# Nanobody variants against a Synechococcus PepSY domain-containing protein

The target was a PepSY domain-containing protein from unclassified Synechococcus.

Target sequence: MKTAFAQSSALPIPIEEAIRIARSAVPNAVIKEVELEREDGRLVWEVKFTNDIEVKIDATTGNIVDIDD

Starting nanobody binder, numbered sequentially: QVQLQESGGGLVQAGGSLRLSCAASERIFRSKIMGWYRQAPGKEREFVATISSGGRTNYADSVKGRFTISRDNAKNTVYLQMNSLKPEDTAVYYCAALSRGSFGINWYWGQGTQVTVSS

Predicted structure:
Amino acid sequence: MKTAFAQSSALPIPIEEAIRIARSAVPNAVIKEVELEREDGRLVWEVKFTNDIEVKIDATTGNIVDIDD
Amino acid sequence: QVQLQESGGGLVQAGGSLRLSCAASERIFRSKIMGWYRQAPGKEREFVATISSGGRTNYADSVKGRFTISRDNAKNTVYLQMNSLKPEDTAVYYCAALSRGSFGINWYWGQGTQVTVSS
């Protein structure tokens, strides 16, 4: 078993935290779109800015895993 | 192990200009985002300008129209042209790069260069 007391799982970081992390990478820029996607078995926040930069954040750890320009 | 090295700071009168340079190692220069931050005594470090590897720029509102960030890929160097300087621009200016480290993409910082603007 696995168990009732294993019921609490790591929740993904909230959208507000993902936005804060993305803005630290692309300061003073306008967010166009925020999506939560599963990529390769992990949950990833994808924050797209109007300047076509996209920041991908591991939703469990908060680490930036990619930046597309 | 200096991966970012700033130069070009100094003392200048209000209304004057300075050009800061940041020489980067080749690995760091390939970062998706490079830029400049500044810190005045007793204040938190604040964003000034960034430039992406594709050349897209972003500026703090307080410097728009006065500061220009650029990059020279042949020299692995990022520049900050600062015009119409004000005493409020007095700070240590740090070159920064958002580059892959051991546990994802992280900010890397130079050691800083002092800019002092006298009235």

All structures and binding effects described here were computed, and none were measured.

## Step 1: F103->V/I105->L

Per the model, binding after F103->V/I105->L in CDR3 moved upward from the start. L105 kept the backbone hydrogen bond to target I64 and shifted its packing from target V65 to I67, while V103 lost the bond to target N63. Elsewhere, binder K32 gained a salt bridge to target D66, and contacts with target A25 and V65 dropped away. The pair became the running best, with neither mutation's share isolated.

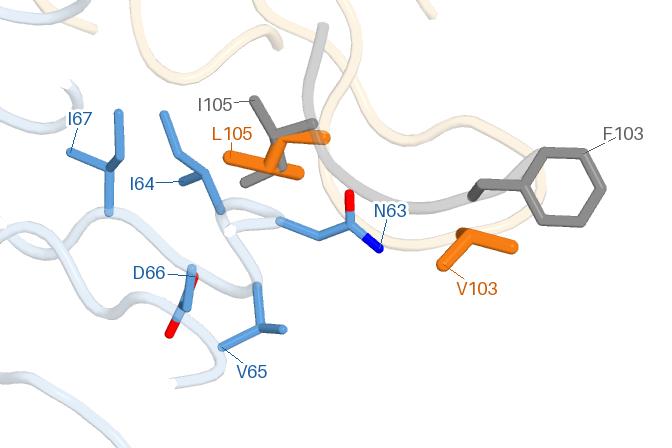
F103->V/I105->L beside target N63 to I67, with old side chains gray, new ones orange and target residues blue. Each close-up shows one of several predicted models, with close polar atoms joined by dashes; the description keeps to bonds found in a majority of the models.

## Step 2: S52->N/R56->I

S52->N/R56->I in CDR2, compared with the running best, was predicted to reduce affinity sharply. S52 had hydrogen-bonded to target D69, while R56 had engaged target N51, D52, I53 and D69. The variant could not be placed reliably, so its contacts were unknown.

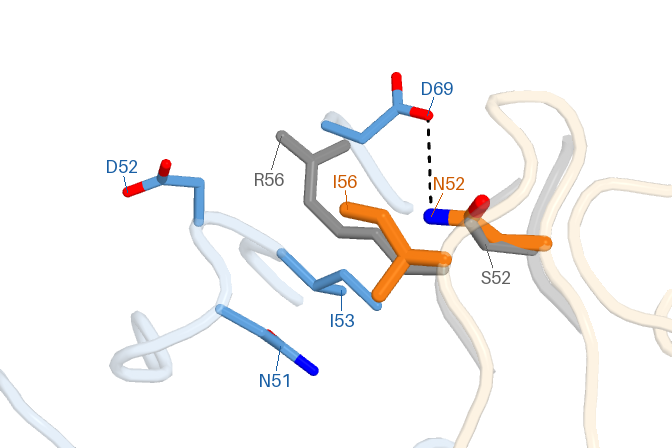
S52->N/R56->I near target N51, D52, I53 and D69.

## Step 3: K32->F/Y59->R

With K32->F/Y59->R, predicted affinity fell. In CDR1, F32 still lay against target I67 but lost the hydrogen bond to its backbone and the salt bridge to target D66. In CDR2, R59 kept the backbone bond to target N28, making the lost lysine the likelier cause.

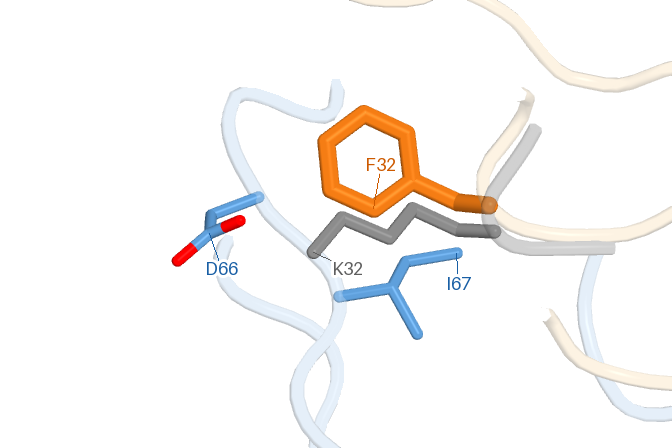
K32->F beside target D66 and I67.

## Step 4: G104->L/W107->Y

Modelled binding after G104->L/W107->Y in CDR3 moved steeply downward. G104 had only grazed target I64 and V65, and W107 target S24 and A25. No dependable complex emerged, and such light contacts did not explain the loss.

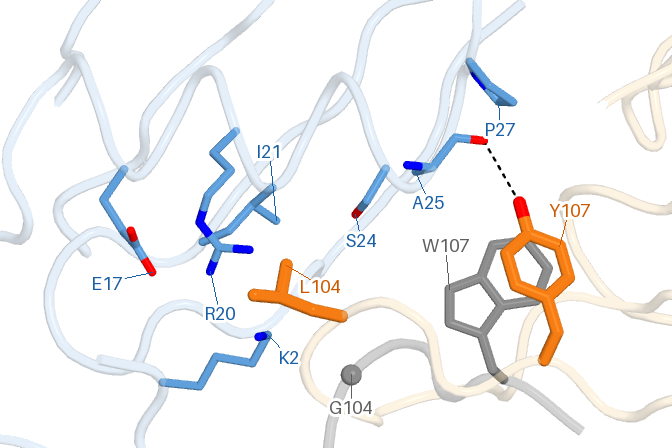
G104->L/W107->Y with target residues including I21, S24 and A25.

## Step 5: T50->D

T50->D in CDR2 was predicted to reduce affinity greatly, leaving the binding geometry uncertain. T50 had just brushed target P27. A carboxylate near this nonpolar ring may have been poorly solvated.

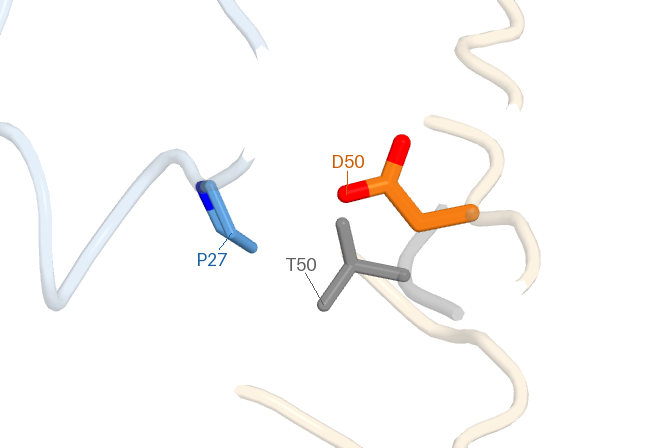
T50->D beside target P27.

## Step 6: K32->V/S52->N

With K32->V/S52->N, computed affinity fell sharply, and no reliable structure resulted. Valine could not reproduce the lysine's salt bridge to target D66, and asparagine may have been too long for the serine's bond to target D69.

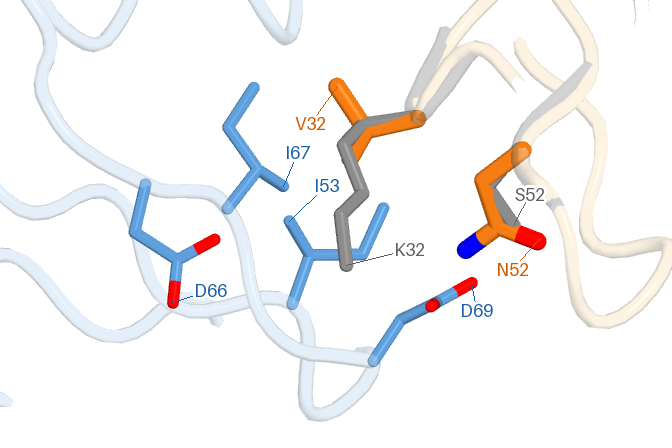
K32->V/S52->N overlaid on the earlier pose, with target I53, D66, I67 and D69.

## Step 7: N58->E

Per the model, binding after N58->E in CDR2 moved downward. N58 had skimmed the target's V26 to A29 loop and N51, whereas E58 rested against A29 and hydrogen-bonded to N51. The cost of desolvating a negative charge may have outweighed these closer contacts.

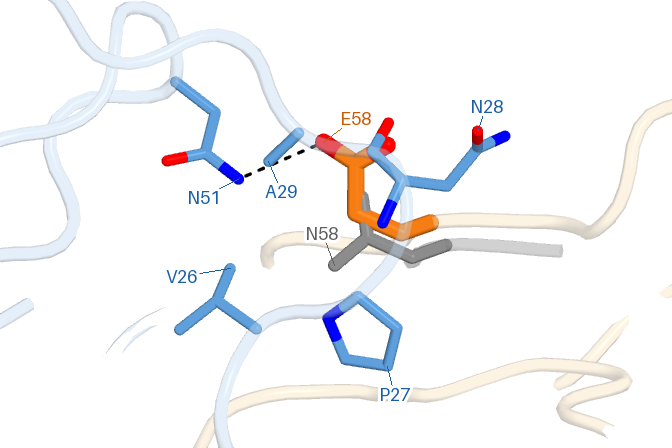
N58->E near target V26 to A29 and N51.

## Step 8: W107->L

W107->L was predicted to reduce affinity severely, with no trustworthy placement of the binder. Although W107 had scarcely reached S24 and A25 on the target helix, its large ring may have supported the shape of CDR3.

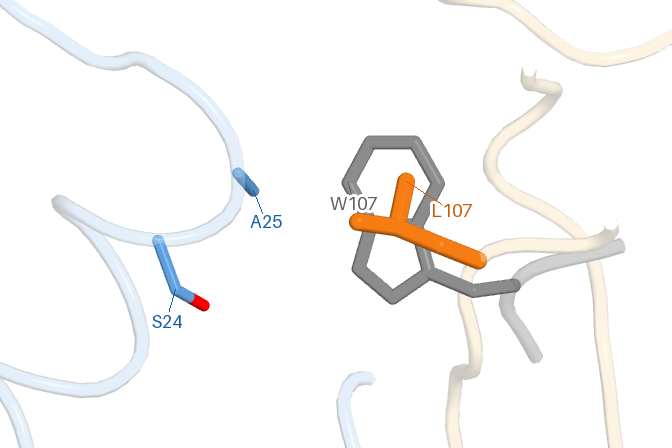
W107->L overlaid on the earlier pose, with target S24 and A25.

## Step 9: N58->D/L105->W

With N58->D/L105->W, expected affinity fell steeply, and the new contacts were unresolved. L105 had fitted against target I64, D66 and I67, where tryptophan may have been too bulky. D58 also brought negative charge toward the target's V26 to A29 loop, so either could have been responsible.

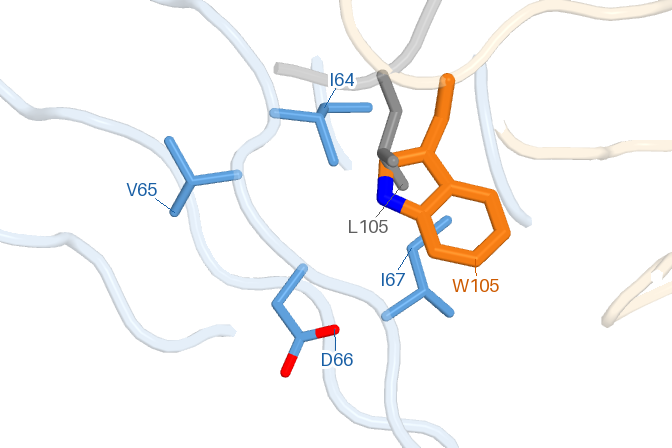
L105->W beside target I64 to I67.

## Step 10: R56->T

Modelled binding after R56->T moved upward, and this variant became the running best. T56 kept the packing against target N51 and I53 but gave up the arginine's hydrogen bonds and its salt bridge to target D52. Binder K32 and S53 also lost hydrogen bonds. The contacts did not explain the gain, though a compact side chain may have been less costly to immobilize.

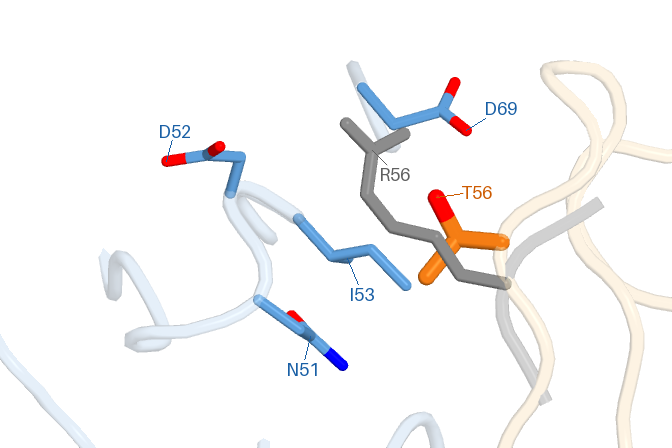
R56->T near target N51, D52, I53 and D69.

## Step 11: S52->T/G54->D

S52->T/G54->D in CDR2 was predicted to reduce affinity. T52 kept the hydrogen bond to target D69 and added packing against it and target I53. D54 lost the glycine's backbone bond to D69 and set a like charge beside it, suggesting repulsion.

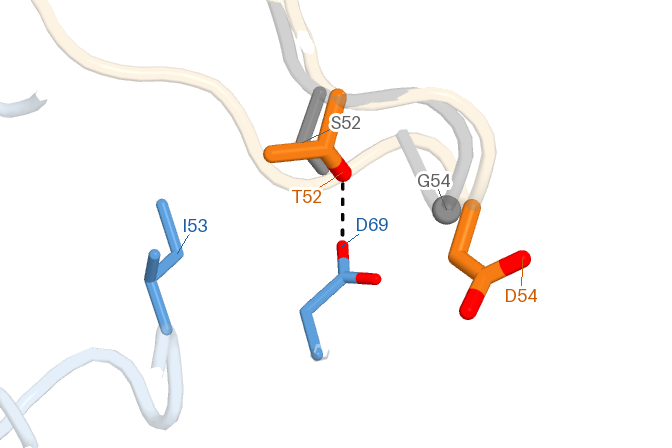
S52->T/G54->D beside target I53 and D69.

## Step 12: K32->N/N58->D

With K32->N/N58->D, predicted affinity fell sharply, and the binder's position became uncertain. The pair removed the positive partner of target D66 and added an acid near the target's V26 to A29 loop, both plausibly unfavorable at this acidic site.

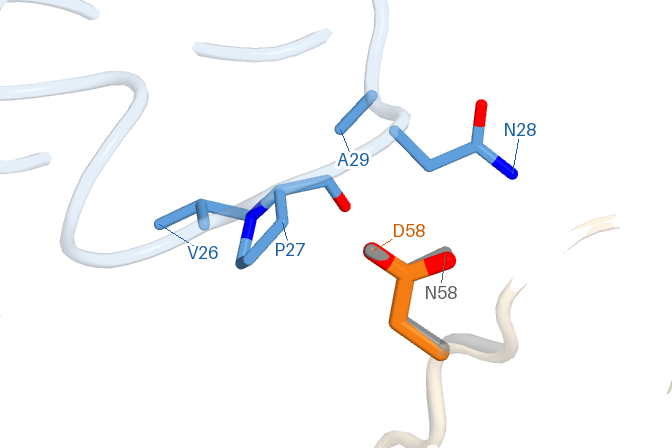
N58->D overlaid on the earlier pose, with target V26 to A29.

## Step 13: K32->V

Per the model, binding after K32->V moved far downward. V32 retained contact with target I67 but lost the salt bridge to target D66. This lone mutation suggested that hydrophobic packing could not replace the charge pair.

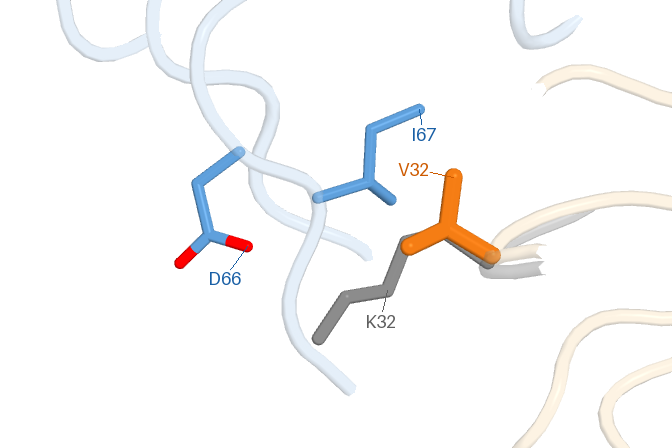
K32->V beside target D66 and I67.

## Step 14: K32->I/L98->I

K32->I/L98->I was predicted to reduce affinity greatly and yielded no credible complex. K32 and CDR3 residue L98 had both leaned on target I67. Losing the salt bridge to target D66 may have sufficed, leaving the effect of I98 unclear.

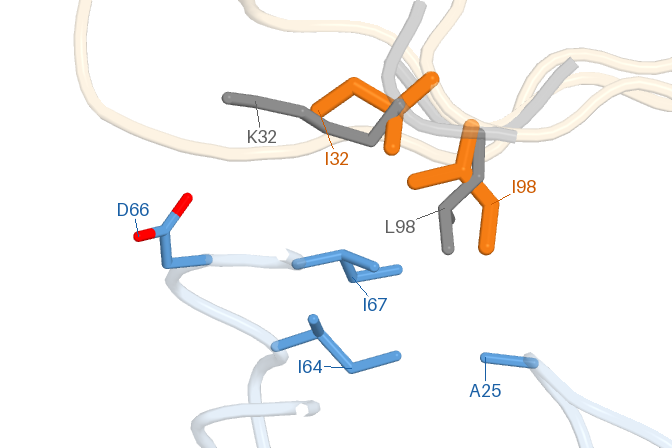
K32->I/L98->I near target A25, I64, D66 and I67.

## Step 15: T56->I/G104->S

With T56->I/G104->S, computed affinity rose, and both mutations entered the running best. I56 met target N51 and I53 as threonine had, but with more nonpolar surface. S104 settled against target N63, whereas glycine had only grazed target I64. Either could have helped. The tolerance of I56 here pointed tentatively to N52 as the problem in step 2.

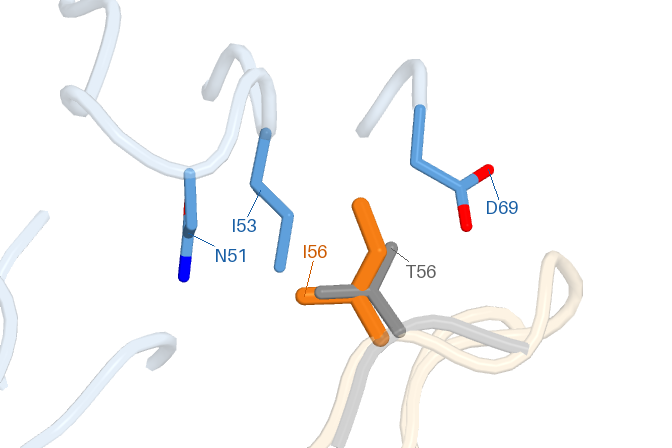
T56->I near target N51, I53 and D69.

## Step 16: I33->T/N58->D

Modelled binding after I33->T/N58->D moved steeply downward, without a dependable structure. I33 in CDR1 had lightly touched target A25, I53 and I67, a nonpolar patch perhaps ill suited to threonine. N58 had hydrogen-bonded to target N51, and aspartate lacked its amide donor.

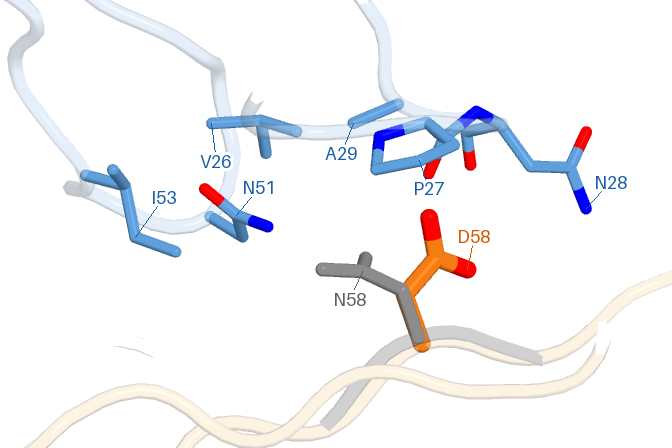
N58->D overlaid on the earlier pose, with target V26 to A29, N51 and I53.

## Step 17: G54->D/N58->Y

G54->D/N58->Y was predicted to reduce affinity severely. G54 and N58 had hydrogen-bonded to target D69 and N51, respectively. Repulsion from D69 and crowding by tyrosine were plausible, but the complex was too uncertain to show either.

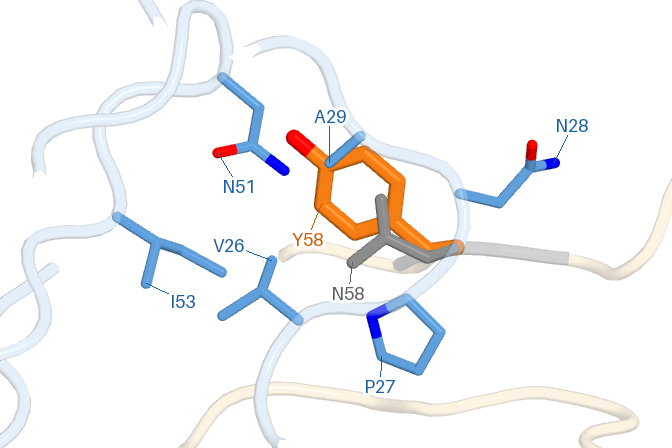
N58->Y overlaid on the earlier pose, with target V26 to A29, N51 and I53.

## Step 18: I56->N/L98->I

With I56->N/L98->I, expected affinity fell sharply. N56 traded packing against target N51 for a hydrogen bond to target D69, and binder N58 lost its bond to N51. I98 still contacted target I67 and also reached A25, so disengagement from N51 seemed the likelier cause.

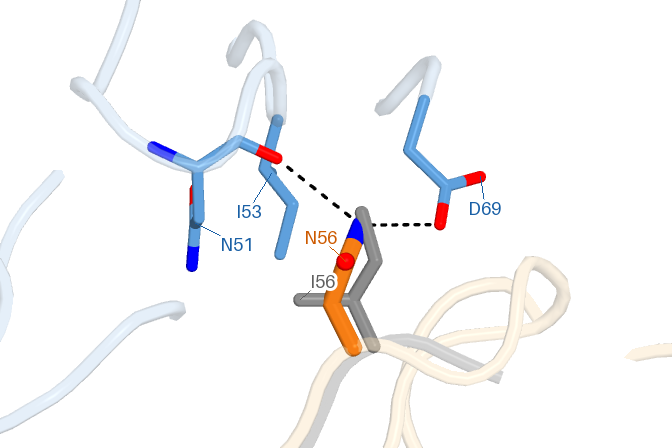
I56->N near target N51, I53 and D69.

## Step 19: I56->L

Per the model, binding after I56->L moved far downward. L56 stayed against target I53 but left N51, and binder N58 switched its hydrogen bond from N51 to the target's P27 backbone. Because leucine and isoleucine are similarly hydrophobic, the position of the branch probably mattered.

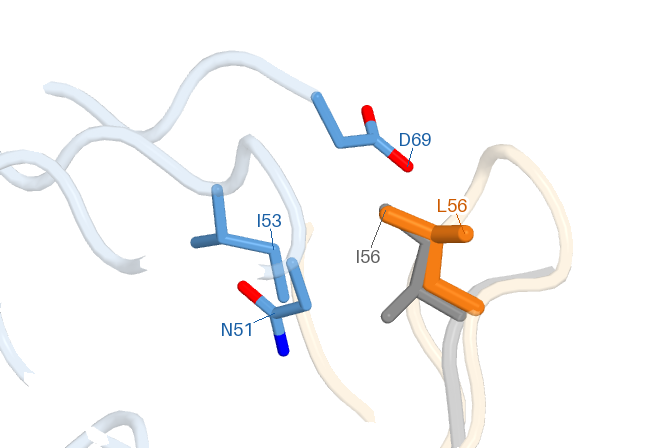
I56->L near target N51, I53 and D69.

## Final design and target preferences

The best design came from step 15 and carried R56->I/F103->V/G104->S/I105->L relative to the start. It was predicted to bind far better than the start, with moderate confidence in its interface.

Final sequence: QVQLQESGGGLVQAGGSLRLSCAASERIFRSKIMGWYRQAPGKEREFVATISSGGITNYADSVKGRFTISRDNAKNTVYLQMNSLKPEDTAVYYCAALSRGSVSLNWYWGQGTQVTVSS

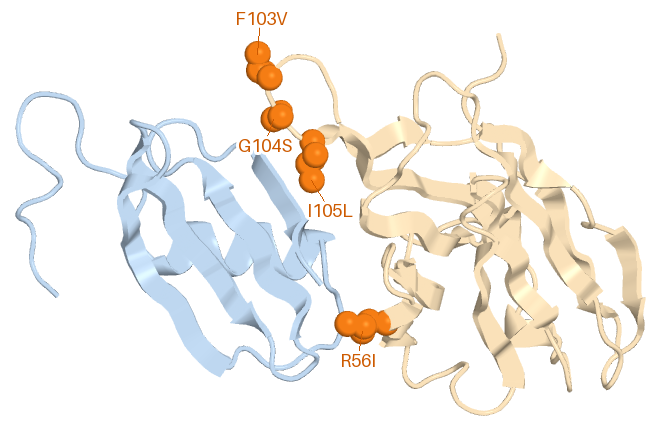
The final complex, with the target pale blue, the binder pale orange and side chains that differ from the start as orange spheres.

Along the target's N63 to I67 segment, the predictions favored a positive lysine at binder position 32 to pair with target D66, and leucines at 98 and 105 against target I67. V103, S104 and L105 accompanied gains but were never tested alone.

In CDR2, they favored a beta-branched threonine or isoleucine at 56 against target N51 and I53, a neutral asparagine at 58, and small residues at 52 to 54 hydrogen-bonding to target D69. Binder F47, Y59 and D61 completed the interface at target P27 and N28.

The predictions disfavored removing binder K32 or W107, placing leucine at 56, and introducing acids at 50 or 58. On the weaker evidence of paired mutations, they also argued against asparagine at 52 or 56, aspartate at 54 and tryptophan at 105.